Design review of a nanobody against a bacterial anti-sigma factor antagonist

The target is a bacterial anti-sigma factor antagonist, or possibly one domain of it. Its site is a largely helical surface, with hydrophobic side chains bordered by polar residues and loops.

Target sequence: MQNKNEVTLKKQGSVVIFNIQGDITSFSEPFLNQAYKEANDQGTEKILLNLEEGAYINSGGIAVLIQILAQTKKNNQQISITGLSEHFKKIFNMVGITKFADIHNDVESAIAVMSK

Starting nanobody (VHH): QVQLVETGGGSVQAGDSLTLSCAASERVSSIVIVGWYRQVPGKEREPVAALLLERGITNYADSVEGRFTISRDNAKNTMYLRMSSLKPEDTAVYYCAAAVDLSRYGRYIYWGQGTQVTVSS

Structure prediction before any mutation:
Amino acid sequence: MQNKNEVTLKKQGSVVIFNIQGDITSFSEPFLNQAYKEANDQGTEKILLNLEEGAYINSGGIAVLIQILAQTKKNNQQISITGLSEHFKKIFNMVGITKFADIHNDVESAIAVMSK
Amino acid sequence: QVQLVETGGGSVQAGDSLTLSCAASERVSSIVIVGWYRQVPGKEREPVAALLLERGITNYADSVEGRFTISRDNAKNTMYLRMSSLKPEDTAVYYCAAAVDLSRYGRYIYWGQGTQVTVSS
Repeated sequence: MQNKNEVTLKKQGSVVIFNIQGDITSFSEPFLNQAYKEANDQGTEKILLNLEEGAYINSGGIAVLIQILAQTKKNNQQISITGLSEHFKKIFNMVGITKFADIHNDVESAIAVMSK
Repeated sequence: QVQLVETGGGSVQAGDSLTLSCAASERVSSIVIVGWYRQVPGKEREPVAALLLERGITNYADSVEGRFTISRDNAKNTMYLRMSSLKPEDTAVYYCAAAVDLSRYGRYIYWGQGTQVTVSS
């Protein structure tokens, strides 16, 4: 059985990349939580959320992301986000996500900043 | 299709309070975030306050935190910004905004027409 919202982890240097496929909703919660638990159990210090280009994010999805951000702050983890449309960058700024996570245009630029 | 109308703006003196209201058109059940922005001439709109309706999460600009409160009356389809301890630097046109749950190619934010708030020293 294949879920529409899949999260796969890829390690690139010191950064663990969450490749998140599909729209992000409240149905994403178990998949994102499991991915975070796996990364956290491995002692990850740097996390990149790589959203599918053009993915839609509803209120439940935003709430799940905020909960993950709270966990990263508690665990002193650096977290960044890429794959956001200009519209969702404004949404994330509005709800305060950008206070806790850096936003980058692509994976390569994010890794370059996070690896310093 | 969502129409937002701000009311409650005006001229006040530093230290005064104002409450802005934003009425939404009927049948806006898909709204997920409500918020307020402001714009000073010659500058871009900046976020002031937001309320994520899921779980009631609020966010405020650092410059207004502790002085402004966002709220929503779900029964009236109306959102509010209570502004206290107003300062001259709060002078701006205030816009209400509503973000909706749309597909990746739909519209995500609806804006009101704006209401002027002027704070004299």

All structures and outcomes here are computed rather than measured, however plausible they look. Numbering runs sequentially along each chain and follows no antibody scheme.

At the start, binder I33 in CDR1 rests against target I91, M94 and V95. In CDR2, L52 covers target S59, I62 and A63, while R55 pairs with target E29. Salt bridges also join framework D62 to target K99 and CDR3 R104 to target D23. Each step mutates the baseline, meaning the best design so far.

1. V32T/Y108T is computed to be unfavorable, and the starting design remains the baseline. In CDR1, V32 leans on target S59, and in CDR3, Y108 leans on target H87. Neither threonine keeps a steady contact, and binder R104 also loses its hydrogen bond to the backbone of target G54. Reduced packing may explain the result, though neither mutation is isolated.

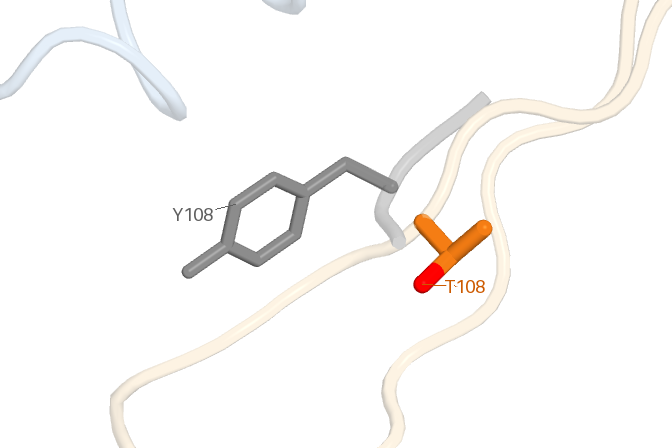
Y108T, with the old binder laid onto the new pose, shows the old side chain in gray and the new in orange, with no target residue (otherwise blue) near enough to draw. These views use one predicted model apiece and draw its polar contacts as dashes; a bond that most other predictions lack is treated as absent in the text.

2. E54Q/L102M is computed to be strongly unfavorable. In the baseline, CDR2 E54 sits against target S59 and G60, while CDR3 L102 only grazes target Y56. The mutations remove a charge and add flexibility, but the variant cannot be placed reliably, so contacts offer no explanation.

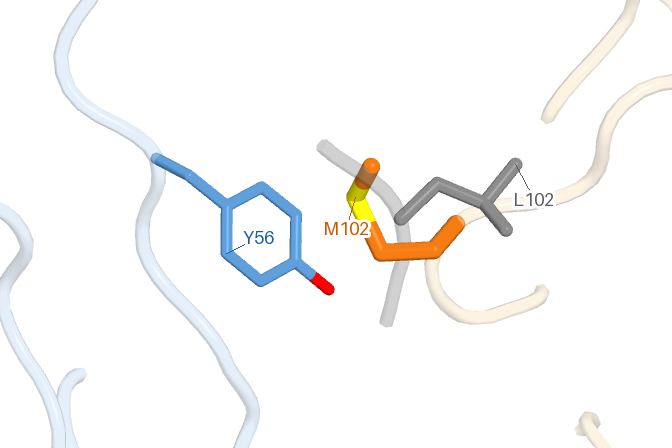
L102M is shown with target Y56.

3. For I33Y/R55T, the computed effect is strongly unfavorable. No dependable binding arrangement emerges. Tyrosine may be too bulky and polar for the patch of target I91, M94 and V95 that isoleucine occupies, and threonine cannot reproduce arginine's salt bridge to target E29.

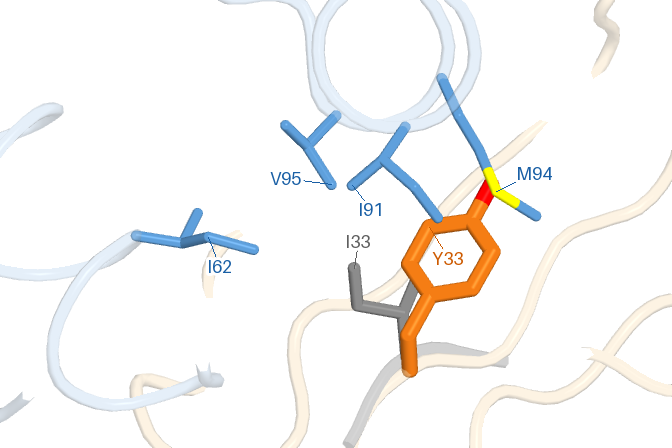
I33Y is laid onto the earlier pose beside target I62, I91, M94 and V95.

4. L52W/L102A is computed to be highly unfavorable. Binder L52 fits against target S59, I62 and A63, where tryptophan could crowd the helix, while alanine shortens a CDR3 side chain near target Y56. The variant's placement is uncertain, so crowding is only an inference.

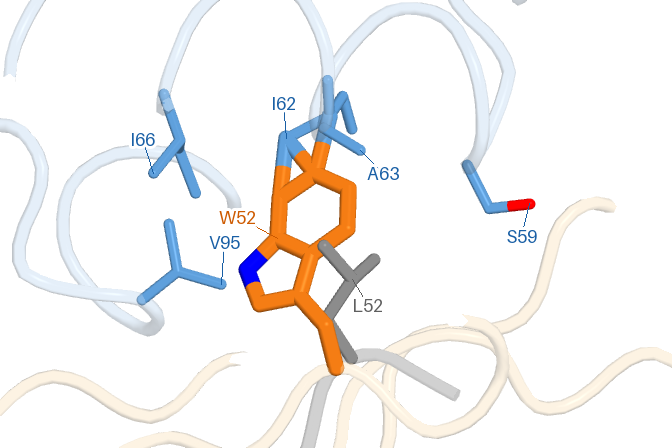
L52W is shown with target S59, I62, A63, I66 and V95.

5. With L52K/Y108T, the computed result is strongly unfavorable. Lysine brings a charge to leucine's mostly nonpolar seat by target I62, and threonine removes the ring that meets target H87. Burying that charge could be costly, but there is no trustworthy pose to confirm it.

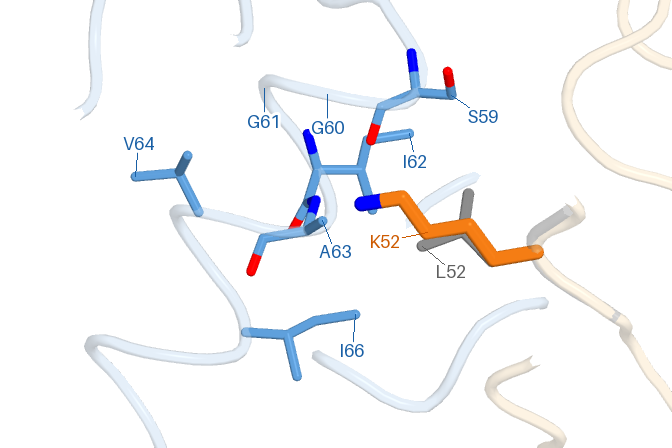
L52K is laid onto the earlier pose near target S59, I62, A63 and I66.

6. R107S/Y108E is computed to be favorable and becomes the baseline. In CDR3, R107 has no stable partner, whereas serine settles against target I91. Glutamate gives up tyrosine's contact with target H87, and binder A50 shifts from target M94 to V95. A smaller residue at 107 may let the loop approach more closely, though the credit belongs to the pair.

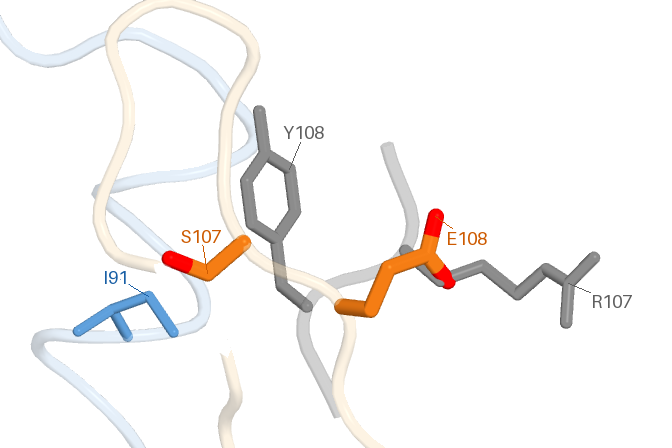
R107S/Y108E is shown with target I91, the old binder laid onto the new pose.

7. E54N/R55T is computed to be strongly unfavorable. In the baseline, binder E54 hydrogen-bonds to target S59, and binder R55 reaches target E29, A63 and Q67. The shorter replacements merely brush target S59 and A63, and binder I57 leaves target I66. New hydrogen bonds from framework Y37 apparently cannot offset this loosening of CDR2.

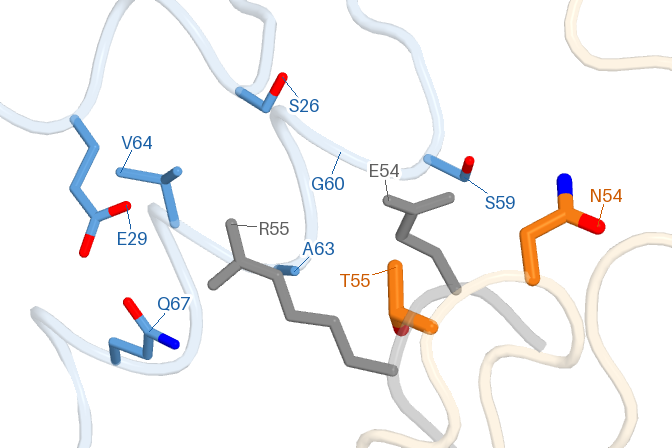
E54N/R55T is shown with target E29, S59, G60, A63 and Q67.

8. A50P/Y105R is computed to be strongly favorable, and both mutations carry forward. Proline in CDR2 touches target V95 as alanine does, and CDR3 position 105 still only skims target H87. The gains lie nearby: binder Y37 hydrogen-bonds to the backbone of target M94, and binder L52 and N59 reach target V95 and F100, respectively. Proline's rigidity may help seat this region, but it is not tested alone.

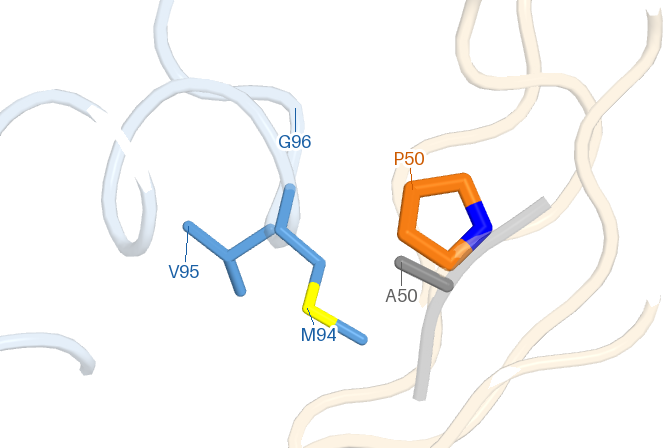
A50P is shown with target M94, V95 and G96.

9. A99L/R104P is computed to be roughly neutral, so the baseline stands. Leucine keeps the CDR3 contact with target M94. Proline exchanges arginine's salt bridge to target D23 and packing against target Y56 for contact with target H87. Binder L102 moves its backbone hydrogen bond from target Y56 to H87, suggesting that the loop compensates by rearranging.

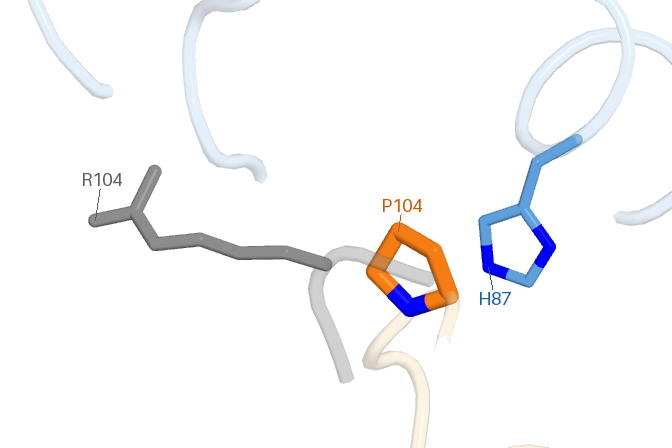
R104P is shown with target H87, the old binder laid onto the new pose.

10. The computed outcome of R104V/I109W is strongly unfavorable. Valine loses target D23 and Y56 and hardly reaches target H87. Tryptophan in CDR3 adds target I91 to the existing contact with target M94, but binder I33 loses its hold on that methionine. The large ring may displace useful packing.

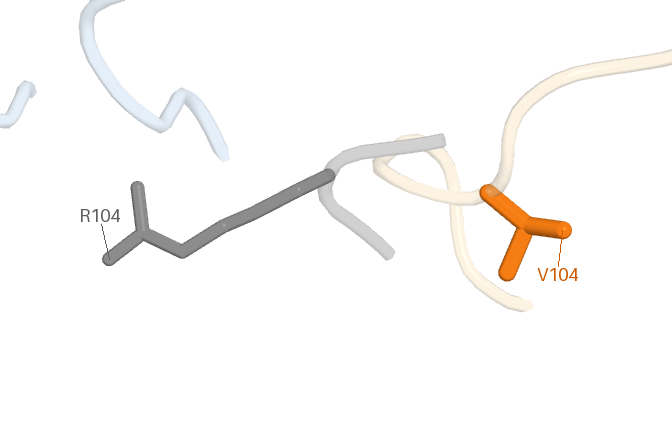
R104V is shown with the old binder laid onto the new pose and no target residue close enough to draw.

11. R55H/A99G is computed to be highly unfavorable. Histidine lies against target S59 and A63 but lacks arginine's links to target E29 and Q67. Glycine removes the methyl group that meets target M94, and binder L52 loses target V95. Weaker polar contacts and thinner hydrophobic packing could both contribute.

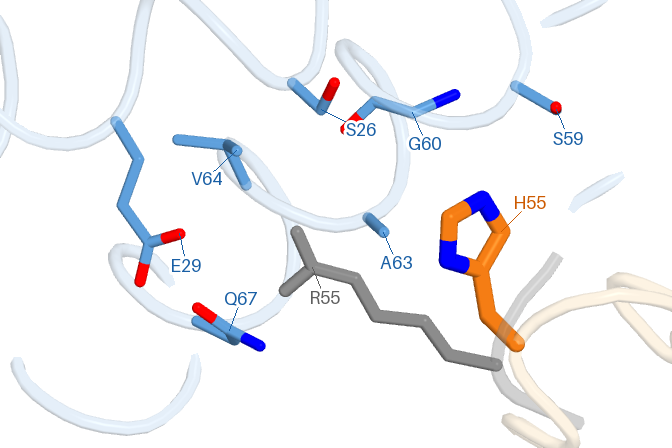
R55H is shown with target E29, S59, A63 and Q67.

12. R55Y/G106S is computed to be favorable, giving a new baseline. Tyrosine also surrenders the links to target E29 and Q67, but spreads across target S59, G60 and A63, small residues that plausibly leave room for a broad ring. In CDR3, a glancing contact at 106 becomes a backbone hydrogen bond with target H87, and binder S103 gains one too. Either mutation could supply the benefit.

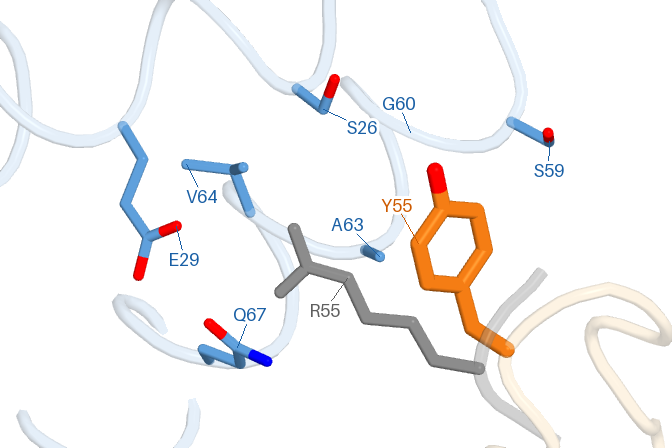
R55Y is shown with target E29, S59, G60, A63 and Q67.

13. For L52V/S106N, the computed effect is strongly unfavorable. Leucine spans target S59, I62, A63 and V95, while valine, one carbon shorter, scarcely reaches that surface. Asparagine loses the backbone hydrogen bond with target H87. Both losses probably matter, despite a new hydrogen bond from binder S107 to that histidine.

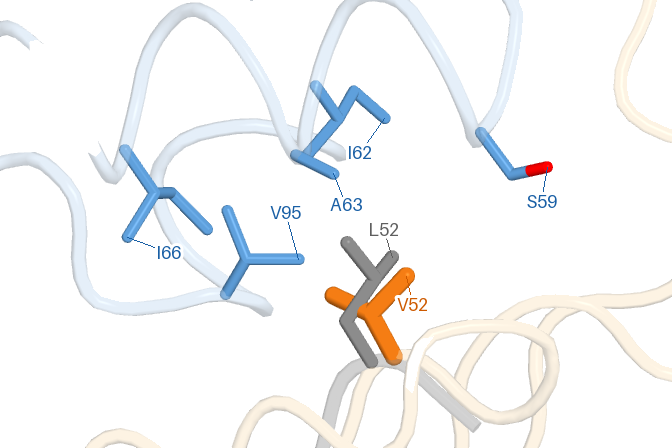
L52V is shown with target S59, I62, A63, I66 and V95.

14. I57L/S106I is computed to be strongly unfavorable. Leucine preserves the CDR2 contacts with target A63 and I66, and isoleucine keeps the backbone bond with target H87 while adding target I91. These direct contacts do not explain the outcome. The cost may lie at binder L102, which loses target Y56, N58 and F88.

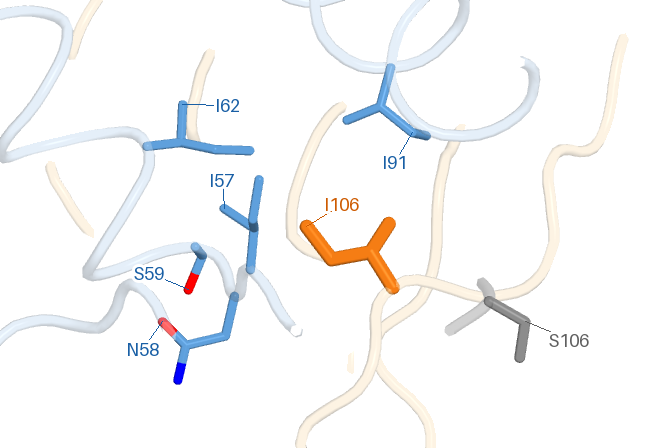
S106I is shown with target N58, S59, I62 and I91, the old binder laid onto the new pose.

15. V32I/S106Y is computed to be about neutral and is not carried forward. Isoleucine turns a faint contact with target S59 into packing, with no evident net gain. Tyrosine retains the bond with target H87, which runs through the backbone and so need not depend on serine's side chain.

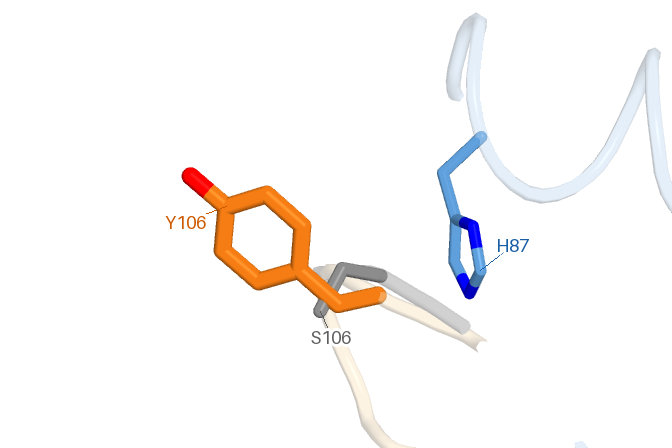
S106Y is shown with target H87.

16. L52F/R104M is computed to be highly unfavorable. Phenylalanine gains target I66 but leaves target S59, as do binder E54 and Y55. Methionine lies against target A55 and F88, abandoning arginine's contacts with target D23, G54 and Y56. The new hydrophobic packing seems a poor exchange for these losses across two loops.

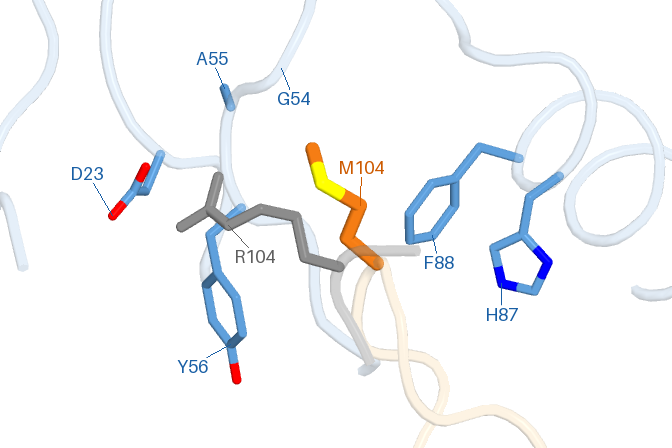
R104M is shown with target D23, G54, A55, Y56 and F88.

17. With I33V/N59Y, the computed result is strongly unfavorable. Valine still meets target M94 and V95, though with less bulk. Tyrosine in CDR2 keeps target F100 but loses asparagine's hydrogen bond to the backbone of target V95. Binder S103 also loses its bond with target H87, so missing hydrogen bonds are a plausible cause.

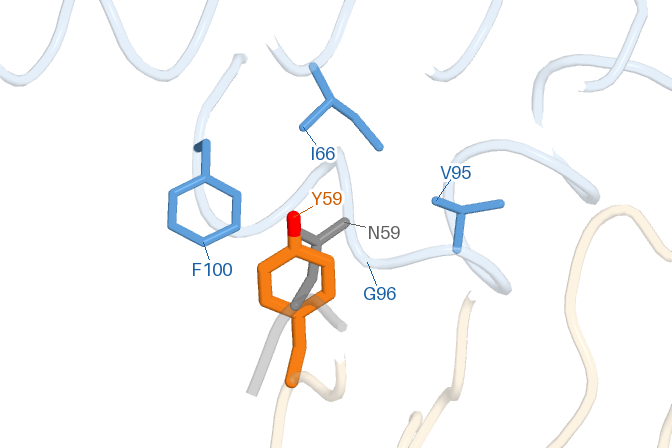
N59Y is shown with target I66, V95, G96 and F100.

The best design overall is the baseline from step 12, carrying A50P/R55Y/Y105R/G106S/R107S/Y108E. It is computed to be far more favorable than the start, and its interface is predicted with confidence.

Final sequence: QVQLVETGGGSVQAGDSLTLSCAASERVSSIVIVGWYRQVPGKEREPVAPLLLEYGITNYADSVEGRFTISRDNAKNTMYLRMSSLKPEDTAVYYCAAAVDLSRRSSEIYWGQGTQVTVSS

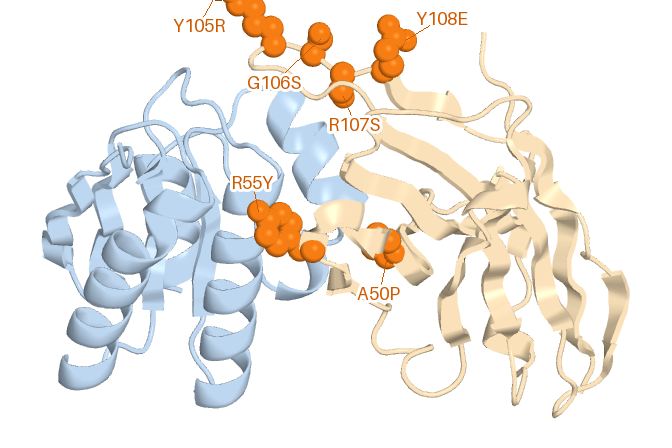
The final complex shows the target in pale blue and the binder in pale orange, with side chains that differ from the start as orange spheres.

The predictions favor compact hydrophobic coverage of target M94 and V95, supplied by binder I33, P50, L52, A99 and I109, with binder Y37 and N59 hydrogen-bonding to the backbone there. Along the target helix from S59 to I66, they favor leucine at binder position 52, tyrosine at 55 and isoleucine at 57, with binder E54 bonding to target S59. The salt bridge to target E29 appears dispensable.

Around this core, the favored design sets acidic framework residues D62 and E65 against target K99. In CDR3, L102 packs against target N58, F88 and I91, while binder S103 and S106 make backbone bonds with target H87. Binder R104 pairs with target D23, although proline is tolerated there alongside A99L.

The predictions argue against larger, smaller or charged replacements for binder L52, threonine or histidine at 55, resizing I33, and new contacts that displace existing ones. Because every step changes two residues, each of these single-position preferences remains an inference.